# Designing a minibinder for the quinone reductase MT1299

The target is MT1299, an F420H(2)-dependent quinone reductase from Mycobacterium tuberculosis. The site lies mainly along its N-terminal helical region and the loop that follows, where hydrophobic side chains alternate with polar and basic ones.

Target sequence: MDISRWLERHVGVQLLRLHDAIYRGTNGRIGHRIPGAPPSLLLHTTGAKTSQPRTTSLTYARDGDAYLIVASKGGDPRSPGWYHNLKANPDVEINVGPKRFGVTAKPVQPHDPDYARLWQIVNENNANRYTNYQSRTSRPIPVVVLTRR

Starting binder, 68 residues: SPEDRVTEEMARAFLRILEEFQRRFVREVKEEFERHGVPSERAERLARGLYAFFVRPYIRNFFEVLRR

Here is the predicted structure of the unmutated complex.
């Protein structure tokens, strides 16, 4: 890969890492929204194997009072670790900006009646990126519905 | 509420995050230039220039939260 292409890709990745570091490092006070991008939440889970706290920054969409996140891992054939953590312990907390509160997670699979509707919502929110990710893997990508407790 | 404001603690955390990020960014980009045959002093100047060109404008989006 030539250096110009490497730089373009590398800089993009580094800006995502910077956003995550700021949002996590400020406990949600800075980083909820960035111009030109969908909003992000912080998902706080318990590691399924380690029992250690885990925090992940994720793009979210809204469906009424619920929050939607997508277990796409960019089209990787493996599910993201936070998805396994949520399946093991679905009562978790999230930050939406500086506000932290409890939610219950419910995965919605492609065969569920509501999936098509939710899939449309999350893709409209994220410039159809999840549809592209689904084309890269045979793993059915779930949508996770987070409902405030 | 206090949760809606950037505290002094969060301002220090934010600045520390930025400082650590700059060091890593410059190091990684410099090393890639060196792998492509660029002498180390020039590679560092190029890396710092790329930080200023690409990263500093992005950081500006966060400064409004700290300026109150």
């Amino acid at each position: 890969m030539d250096i110009s292409r490497w730089l373009e890709r590398h800089v993009g990745v580094q800006l995502l890492r910077l956003h995550d570091a700021i949002y996590r490092g400020t406990n949600g006070r800075i980083g909820h929204r960035i111009p030109g991008a969908p909003p992000s939440l912080l998902l706080h889970t318990t590691g399924a194997k380690t029992s250690q706290p885990r925090t992940t920054s994720l793009t979210y969409a809204r469906d009424g009072d619920a929050y939607l996140i997508v277990a796409s891992k960019g089209g990787d054939p493996r599910s993201p670790g936070w998805y396994h953590n949520l399946k093991a312990n679905p009562d978790v907390e999230i930050n939406v900006g500086p506000k932290r509160f409890g939610v219950t997670a419910k995965p919605v699979q492609p065969h569920d009646p509501d999936y098509a509707r939710l899939w449309q919502i999350v893709n409209e929110n994220n410039a159809n990126r999840y549809t592209n990710y689904q084309s890269r893997t045979s793993r059915p990508i779930p949508v996770v519905v987070l409902t405030r407790r | 509420s206090p949760e809606d404001r950037v505290t002094e603690e969060m301002a220090r955390a934010f600045l520390r995050i930025l400082e650590e990020f700059q060091r890593r960014f410059v190091r990684e980009v410099k090393e890639e230039f060196e792998r492509h045959g660029v002498p180390s002093e020039r590679a560092e100047r190029l890396a710092r220039g790329l930080y200023a060109f690409f990263v500093r404008p992005y950081i500006r989006n966060f400064f409004e939260v700290l300026r109150r």

All structures and outcomes here are computed, and none rests on a binding measurement.

The binder lays two helices against the site. Helix 1 runs from target Arg29 toward Ile3, and helix 2 returns past target Val11 and Leu15 to Ile34. Each variant is compared with the parent sequence, the best design so far.

## The two helices and their flanks

The first variant changes Glu8 to Pro, Arg24 to Lys and Glu32 to Arg, all in helix 1. It is slightly superior by the score and becomes the parent sequence. Positions 8 and 24 make no lasting target contact, and Arg32 rests against target Ile3 and Trp6 as glutamate does. Binder Asn61 gains target Ile34, but the contacts single out no edit.

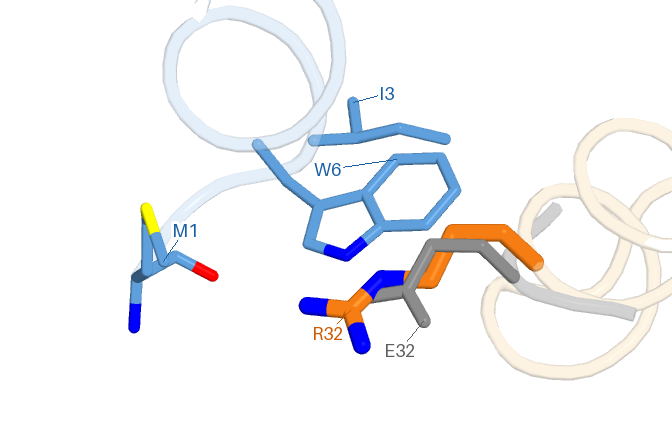
Glu32 to Arg beside target Met1, Ile3 and Trp6, with the old side chain gray, the new one orange and target residues blue. In every panel, a dashed line is a polar contact in that particular model; the description keeps to bonds found in a majority of the models.

Combining Leu15 to Phe, Lys24 to Arg, Ile59 to Val and Arg60 to Glu leaves predicted binding about the same, and the parent sequence stays. Binder positions 15 and 60 do not engage the target. Arg24 gains a hydrogen bond to target Gln14, while the shorter Val59 only grazes target Leu18, so gains and losses may cancel.

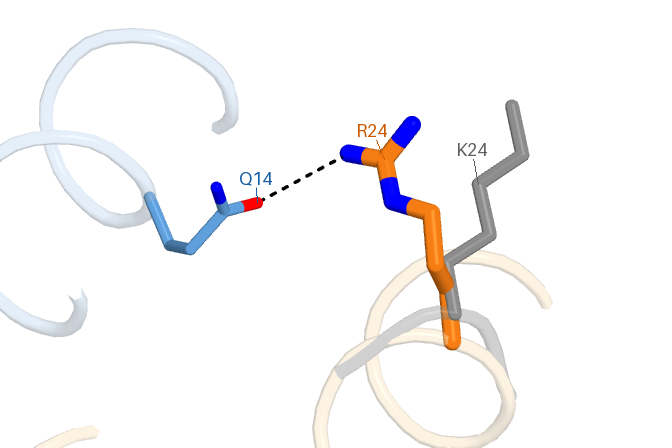
Lys24 to Arg beside target Gln14.

Together, Phe21 to His, Arg32 to Glu and Phe54 to Tyr are predicted to be harmful. His21 still lies against target Gln14 and Leu18, adding a hydrogen bond to the Gln14 backbone. Tyr54 keeps target Val11, and Glu32 keeps Ile3 and Trp6. Since the partners persist, the cost may come from placing more polar rings against hydrophobic side chains.

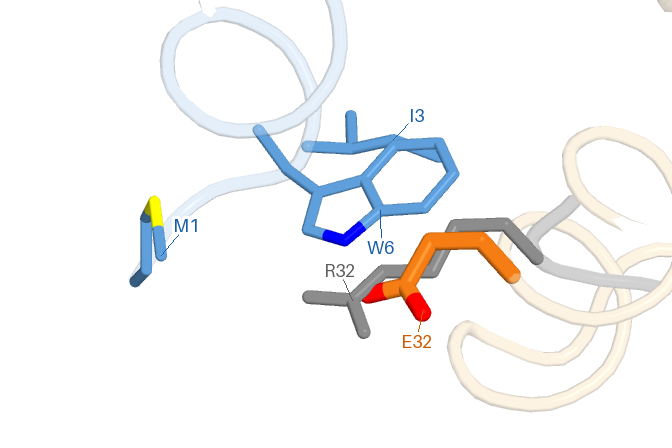
Arg32 to Glu with target Met1, Ile3 and Trp6.

With Arg5 to Trp, Ile17 to Thr and Phe21 to Gln, the variant is far inferior by the score. It cannot be placed reliably on the target. In the parent sequence, Arg5 only brushes target Arg29, whereas Ile17 covers target Ala21, Ile22 and Gly25, and Phe21 covers Gln14 and Leu18. Making this central face of helix 1 polar is a plausible cause.

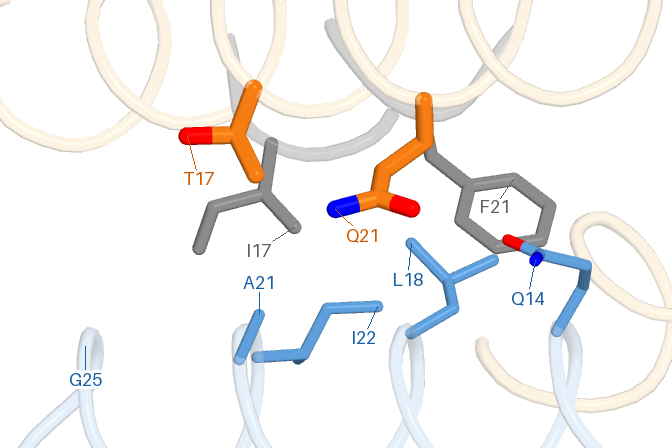
Ile17 to Thr and Phe21 to Gln among target Gln14, Leu18, Ala21, Ile22 and Gly25.

Ile59 to Val alone gives weaker predicted binding. Removing a methyl group from this helix 2 residue loosens its contact with target Leu18, and binder Ile17 loses target Ala21 and Ile22. The extra bulk may help seat both helices, in which case the accompanying edits probably offset its loss in the earlier Val59 variant.

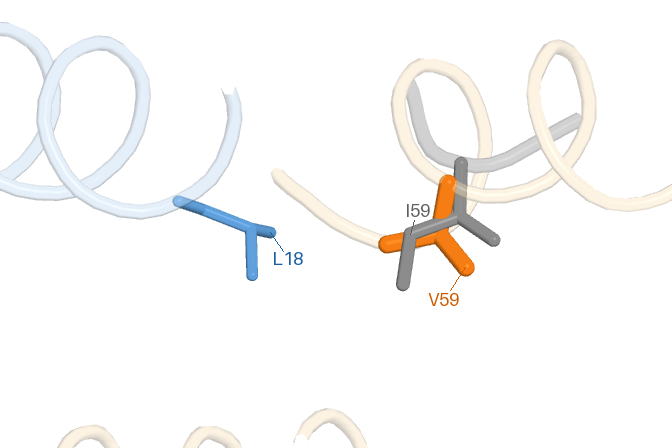
Ile59 to Val next to target Leu18.

The set Met10 to Ala, Phe25 to Ile and Tyr58 to Leu is predicted to destabilize the complex greatly. No dependable arrangement emerges, so only the old contacts offer clues. Met10 lies on target Thr26 and Arg29, Phe25 on Val11 and Gln14, and Tyr58 on Leu15 and Leu18. Shrinking all three probably removes packing along much of the site.

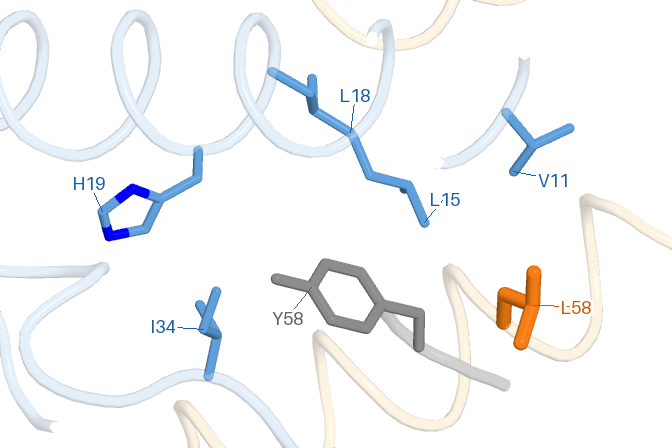
Tyr58 to Leu with target Val11, Leu15, Leu18, His19 and Ile34.

## The binder's N-terminal loop and helix 2

Val6 to Ile, Gln22 to Gly, Tyr51 to Phe and Phe63 to Asp come together. Predicted binding is stronger, and all four enter the parent sequence. Binder positions 22, 51 and 63 have no persistent target partner, and position 6 trades packing against target Ile30 for glancing contact with Thr26, Arg29 and Ile30. Elsewhere, Arg5 gains a backbone hydrogen bond to target Arg29, Met10 reaches target Asn27, and Phe54 replaces Val55 on target Leu15. The benefit may be an indirect reseating, with no one edit demonstrably responsible.

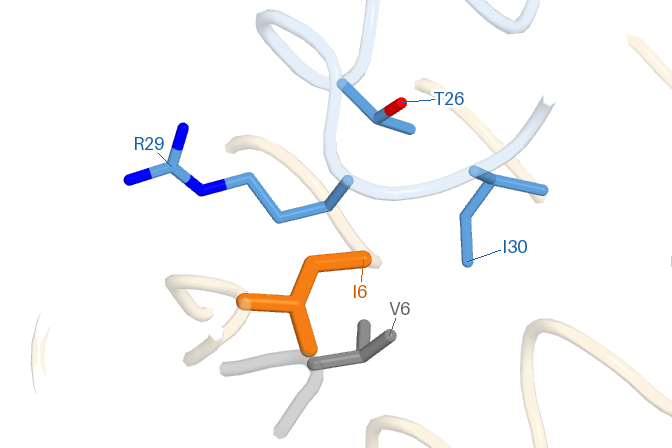
Val6 to Ile near target Thr26, Arg29 and Ile30.

In helix 2, Phe54 to Tyr, Val55 to Phe and Pro57 to Leu make predicted binding much weaker. Tyr54 keeps target Val11 but exchanges Leu15 for Leu7, while the bulky Phe55 spreads over target Gln14, Leu15 and Leu18. Leu57, like proline, only skims target Ile34 and Pro35. Binder Glu3 and Arg5 lose their backbone hydrogen bonds to target Arg29, suggesting that added bulk or removal of the helix-bending proline disturbs the overall fit.

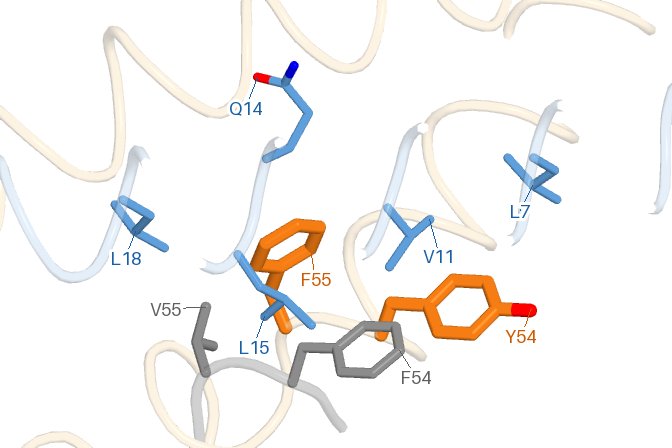
Phe54 to Tyr and Val55 to Phe against target Leu7, Val11, Gln14, Leu15 and Leu18.

The loop edit Glu3 to Asp is predicted to be harmless but brings no gain, so it is not kept. The shorter side chain gives up packing against target Lys99. The hydrogen bond to target Arg29 survives, as is reasonable for a backbone interaction.

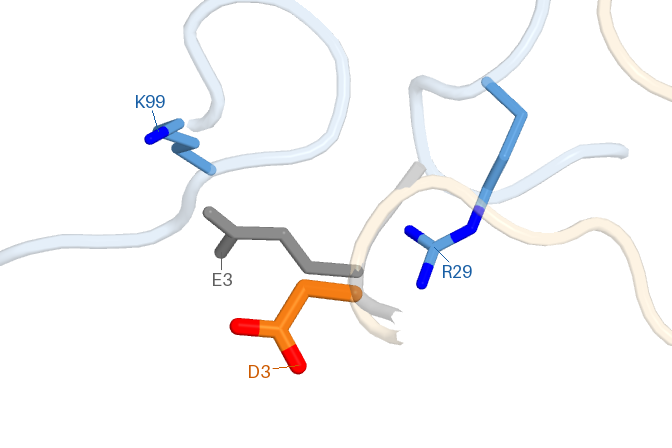
Glu3 to Asp with target Arg29 and Lys99.

## The target's loop and the ends of the site

Met10 to Val, Arg32 to Glu and Asn61 to Glu leave the variant level by the score, and none is adopted. Val10 holds target Thr26 and Arg29 but not Asn27, and Glu32 holds target Trp6 but not Ile3. Like asparagine, Glu61 sits against target Ile30 and hydrogen bonds to the Gly31 backbone. Such modest changes fit the neutral result.

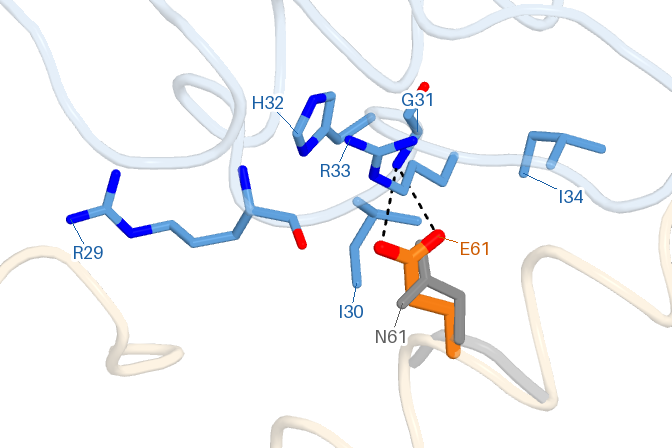
Asn61 to Glu beside the target loop from Arg29 to Ile34.

The combination of Asp4 to Glu, Ile17 to Leu and Tyr58 to Phe is predicted to be very harmful. Its position on the target is uncertain. In the parent sequence, Asp4 is peripheral, Ile17 fits against target Ala21 and Ile22, and Tyr58 contacts target His19, Ile22 and Ile34, with a hydrogen bond to His19. Altered branching at 17 or the missing hydroxyl at 58 could matter, conservative though both edits look.

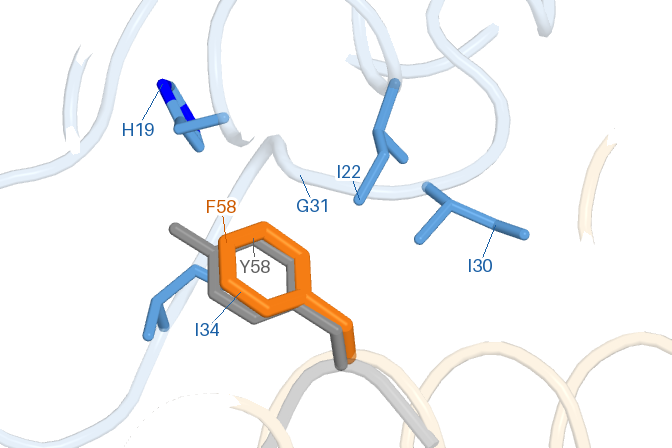
Tyr58 to Phe among target His19, Ile22, Ile30, Gly31 and Ile34.

Restoring starting residues through Ile6 to Val, Lys24 to Arg, Arg32 to Glu and Phe51 to Tyr weakens predicted binding. Val6 meets target Arg29, Arg24 hydrogen bonds to target Gln14, Glu32 keeps target Ile3 and Trp6, and Tyr51 grazes target Leu18. These contacts do not explain the decline, although Met10's withdrawal from target Thr26 and Asn27 may contribute.

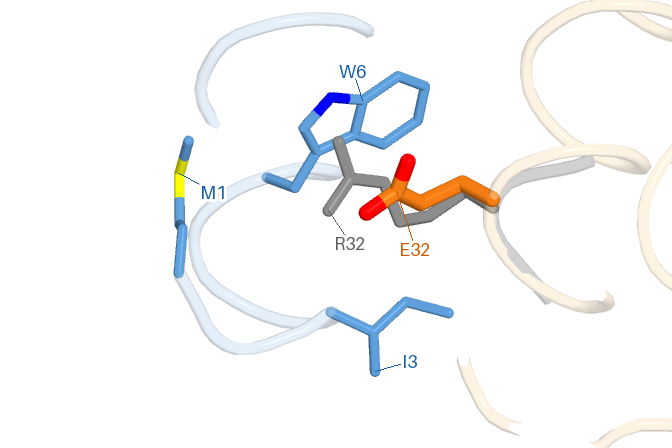
Arg32 to Glu near target Met1, Ile3 and Trp6.

Met10 to Gln makes little difference to predicted binding, and methionine stays. Glutamine retains target Thr26 while releasing Asn27 and Arg29. This partly polar edge of the site apparently tolerates a neutral polar side chain of similar length.

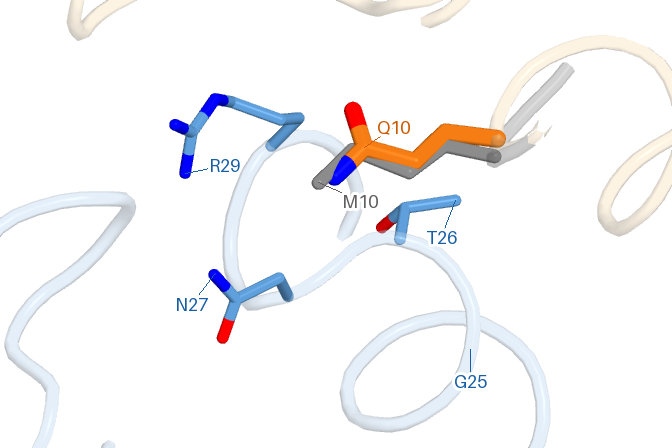
Met10 to Gln with target Gly25, Thr26, Asn27 and Arg29.

A variant carrying Asp4 to Trp, Met10 to Glu, Lys24 to Asn and Tyr58 to Thr is far inferior by the score. Several changes look attractive: Trp4 reaches target His32, Gly97 and Pro98, Glu10 forms a hydrogen bond to target Asn27 and a salt bridge with Arg29, and Asn24 removes a positive charge near target Arg17. However, the small Thr58 abandons target His19, Ile22 and Ile34, and binder Asn61 leaves target Ile30 and Gly31. Losing the aromatic ring probably outweighs the additions at the rim.

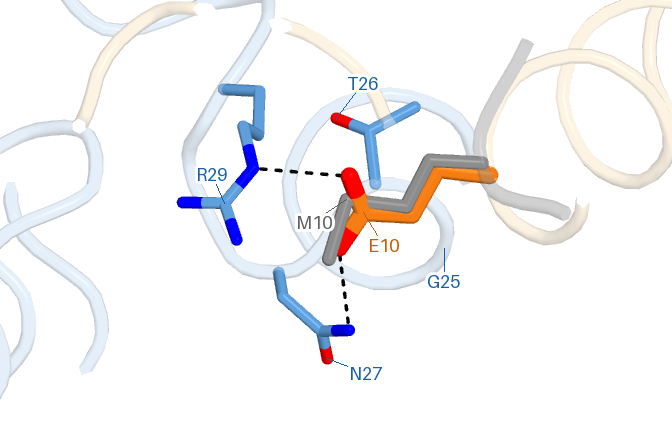
Met10 to Glu with target Gly25, Thr26, Asn27 and Arg29.

On its own, Asn61 to Glu is predicted to be slightly helpful, and it joins the parent sequence. Its contacts with target Ile30 and the Gly31 backbone are unchanged. Negative charge may suit a target loop bearing Arg29 and Arg33, a benefit small enough to be masked in the earlier Glu61 variant. Binder Tyr58 loses its hydrogen bond to target His19, so that bond appears dispensable.

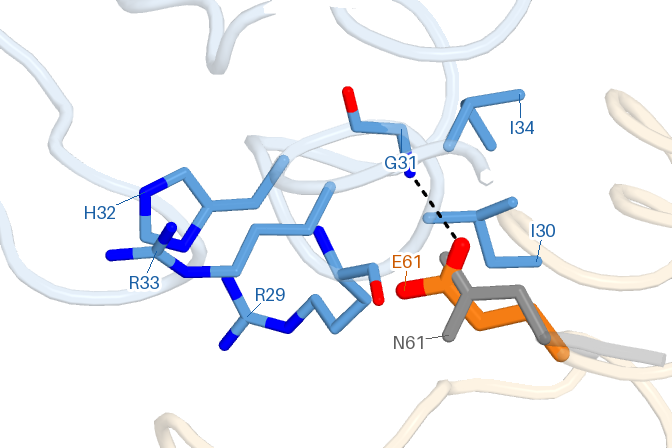
Asn61 to Glu alongside target Arg29, Ile30, Gly31, His32, Arg33 and Ile34.

Met10 to Glu, Arg32 to Tyr and Tyr58 to Asn are together predicted to destabilize the complex severely. No trustworthy model of the new contacts results. In the parent sequence, Met10 lies on target Thr26, Asn27 and Arg29, and Arg32 touches target Trp6 and hydrogen bonds to the Met1 backbone. Either edit could contribute, but removing the Tyr58 ring from target His19, Ile22 and Ile34 is again a likely cause.

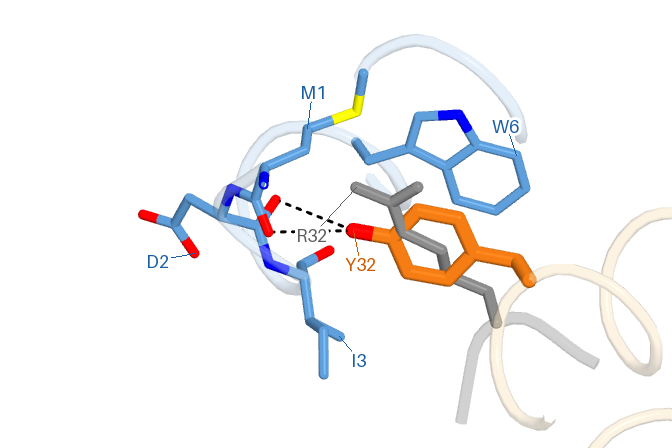
Arg32 to Tyr near target Met1, Asp2, Ile3 and Trp6.

## The whole interface

The best design is the variant made by Asn61 to Glu alone: SPEDRITPEMARAFLRILEEFGRKFVREVKERFERHGVPSERAERLARGLFAFFVRPYIREFDEVLRR

It also carries Val6 to Ile, Glu8 to Pro, Gln22 to Gly, Arg24 to Lys, Glu32 to Arg, Tyr51 to Phe and Phe63 to Asp. It is far superior to the start by the score, and its interface is predicted with confidence.

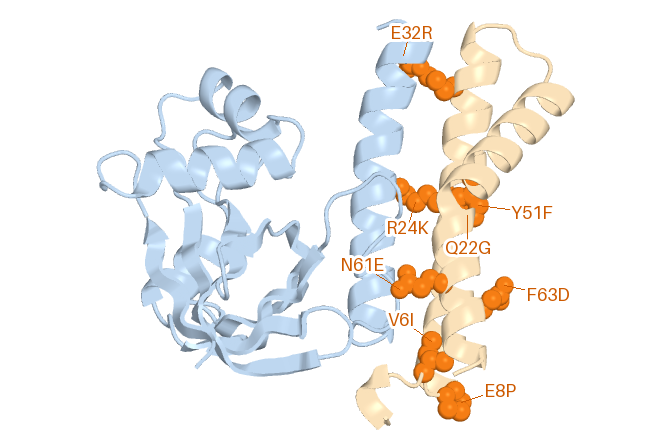
The final complex, with the target pale blue, the binder pale orange and side chains that differ from the start as orange spheres.

The predictions favor a closely fitted hydrophobic face. On helix 1, Phe14 and Ile17 cover target Ile22, Phe21 covers target Leu18, and Phe25 meets target Val11. On helix 2, Phe54 covers target Val11 and Leu15, Tyr58 spans target His19, Ile22 and Ile34, and Phe62 meets target Ile30. Every variant replacing Tyr58 fares far worse, although each carries other edits. At position 59, isoleucine is preferred to valine.

Around this face, the predictions favor an N-terminal loop making backbone hydrogen bonds to target Arg29 and, slightly, glutamate at binder position 61. Binder positions 3, 10 and 32 allow some variation. They disfavor combinations that put polar residues at 17 or 21, shrink the central aromatics, or introduce tyrosine at 54, especially alongside a bulkier residue 55 and the loss of Pro57. In these models, new contacts at the rim do not make up for lost packing in the centre.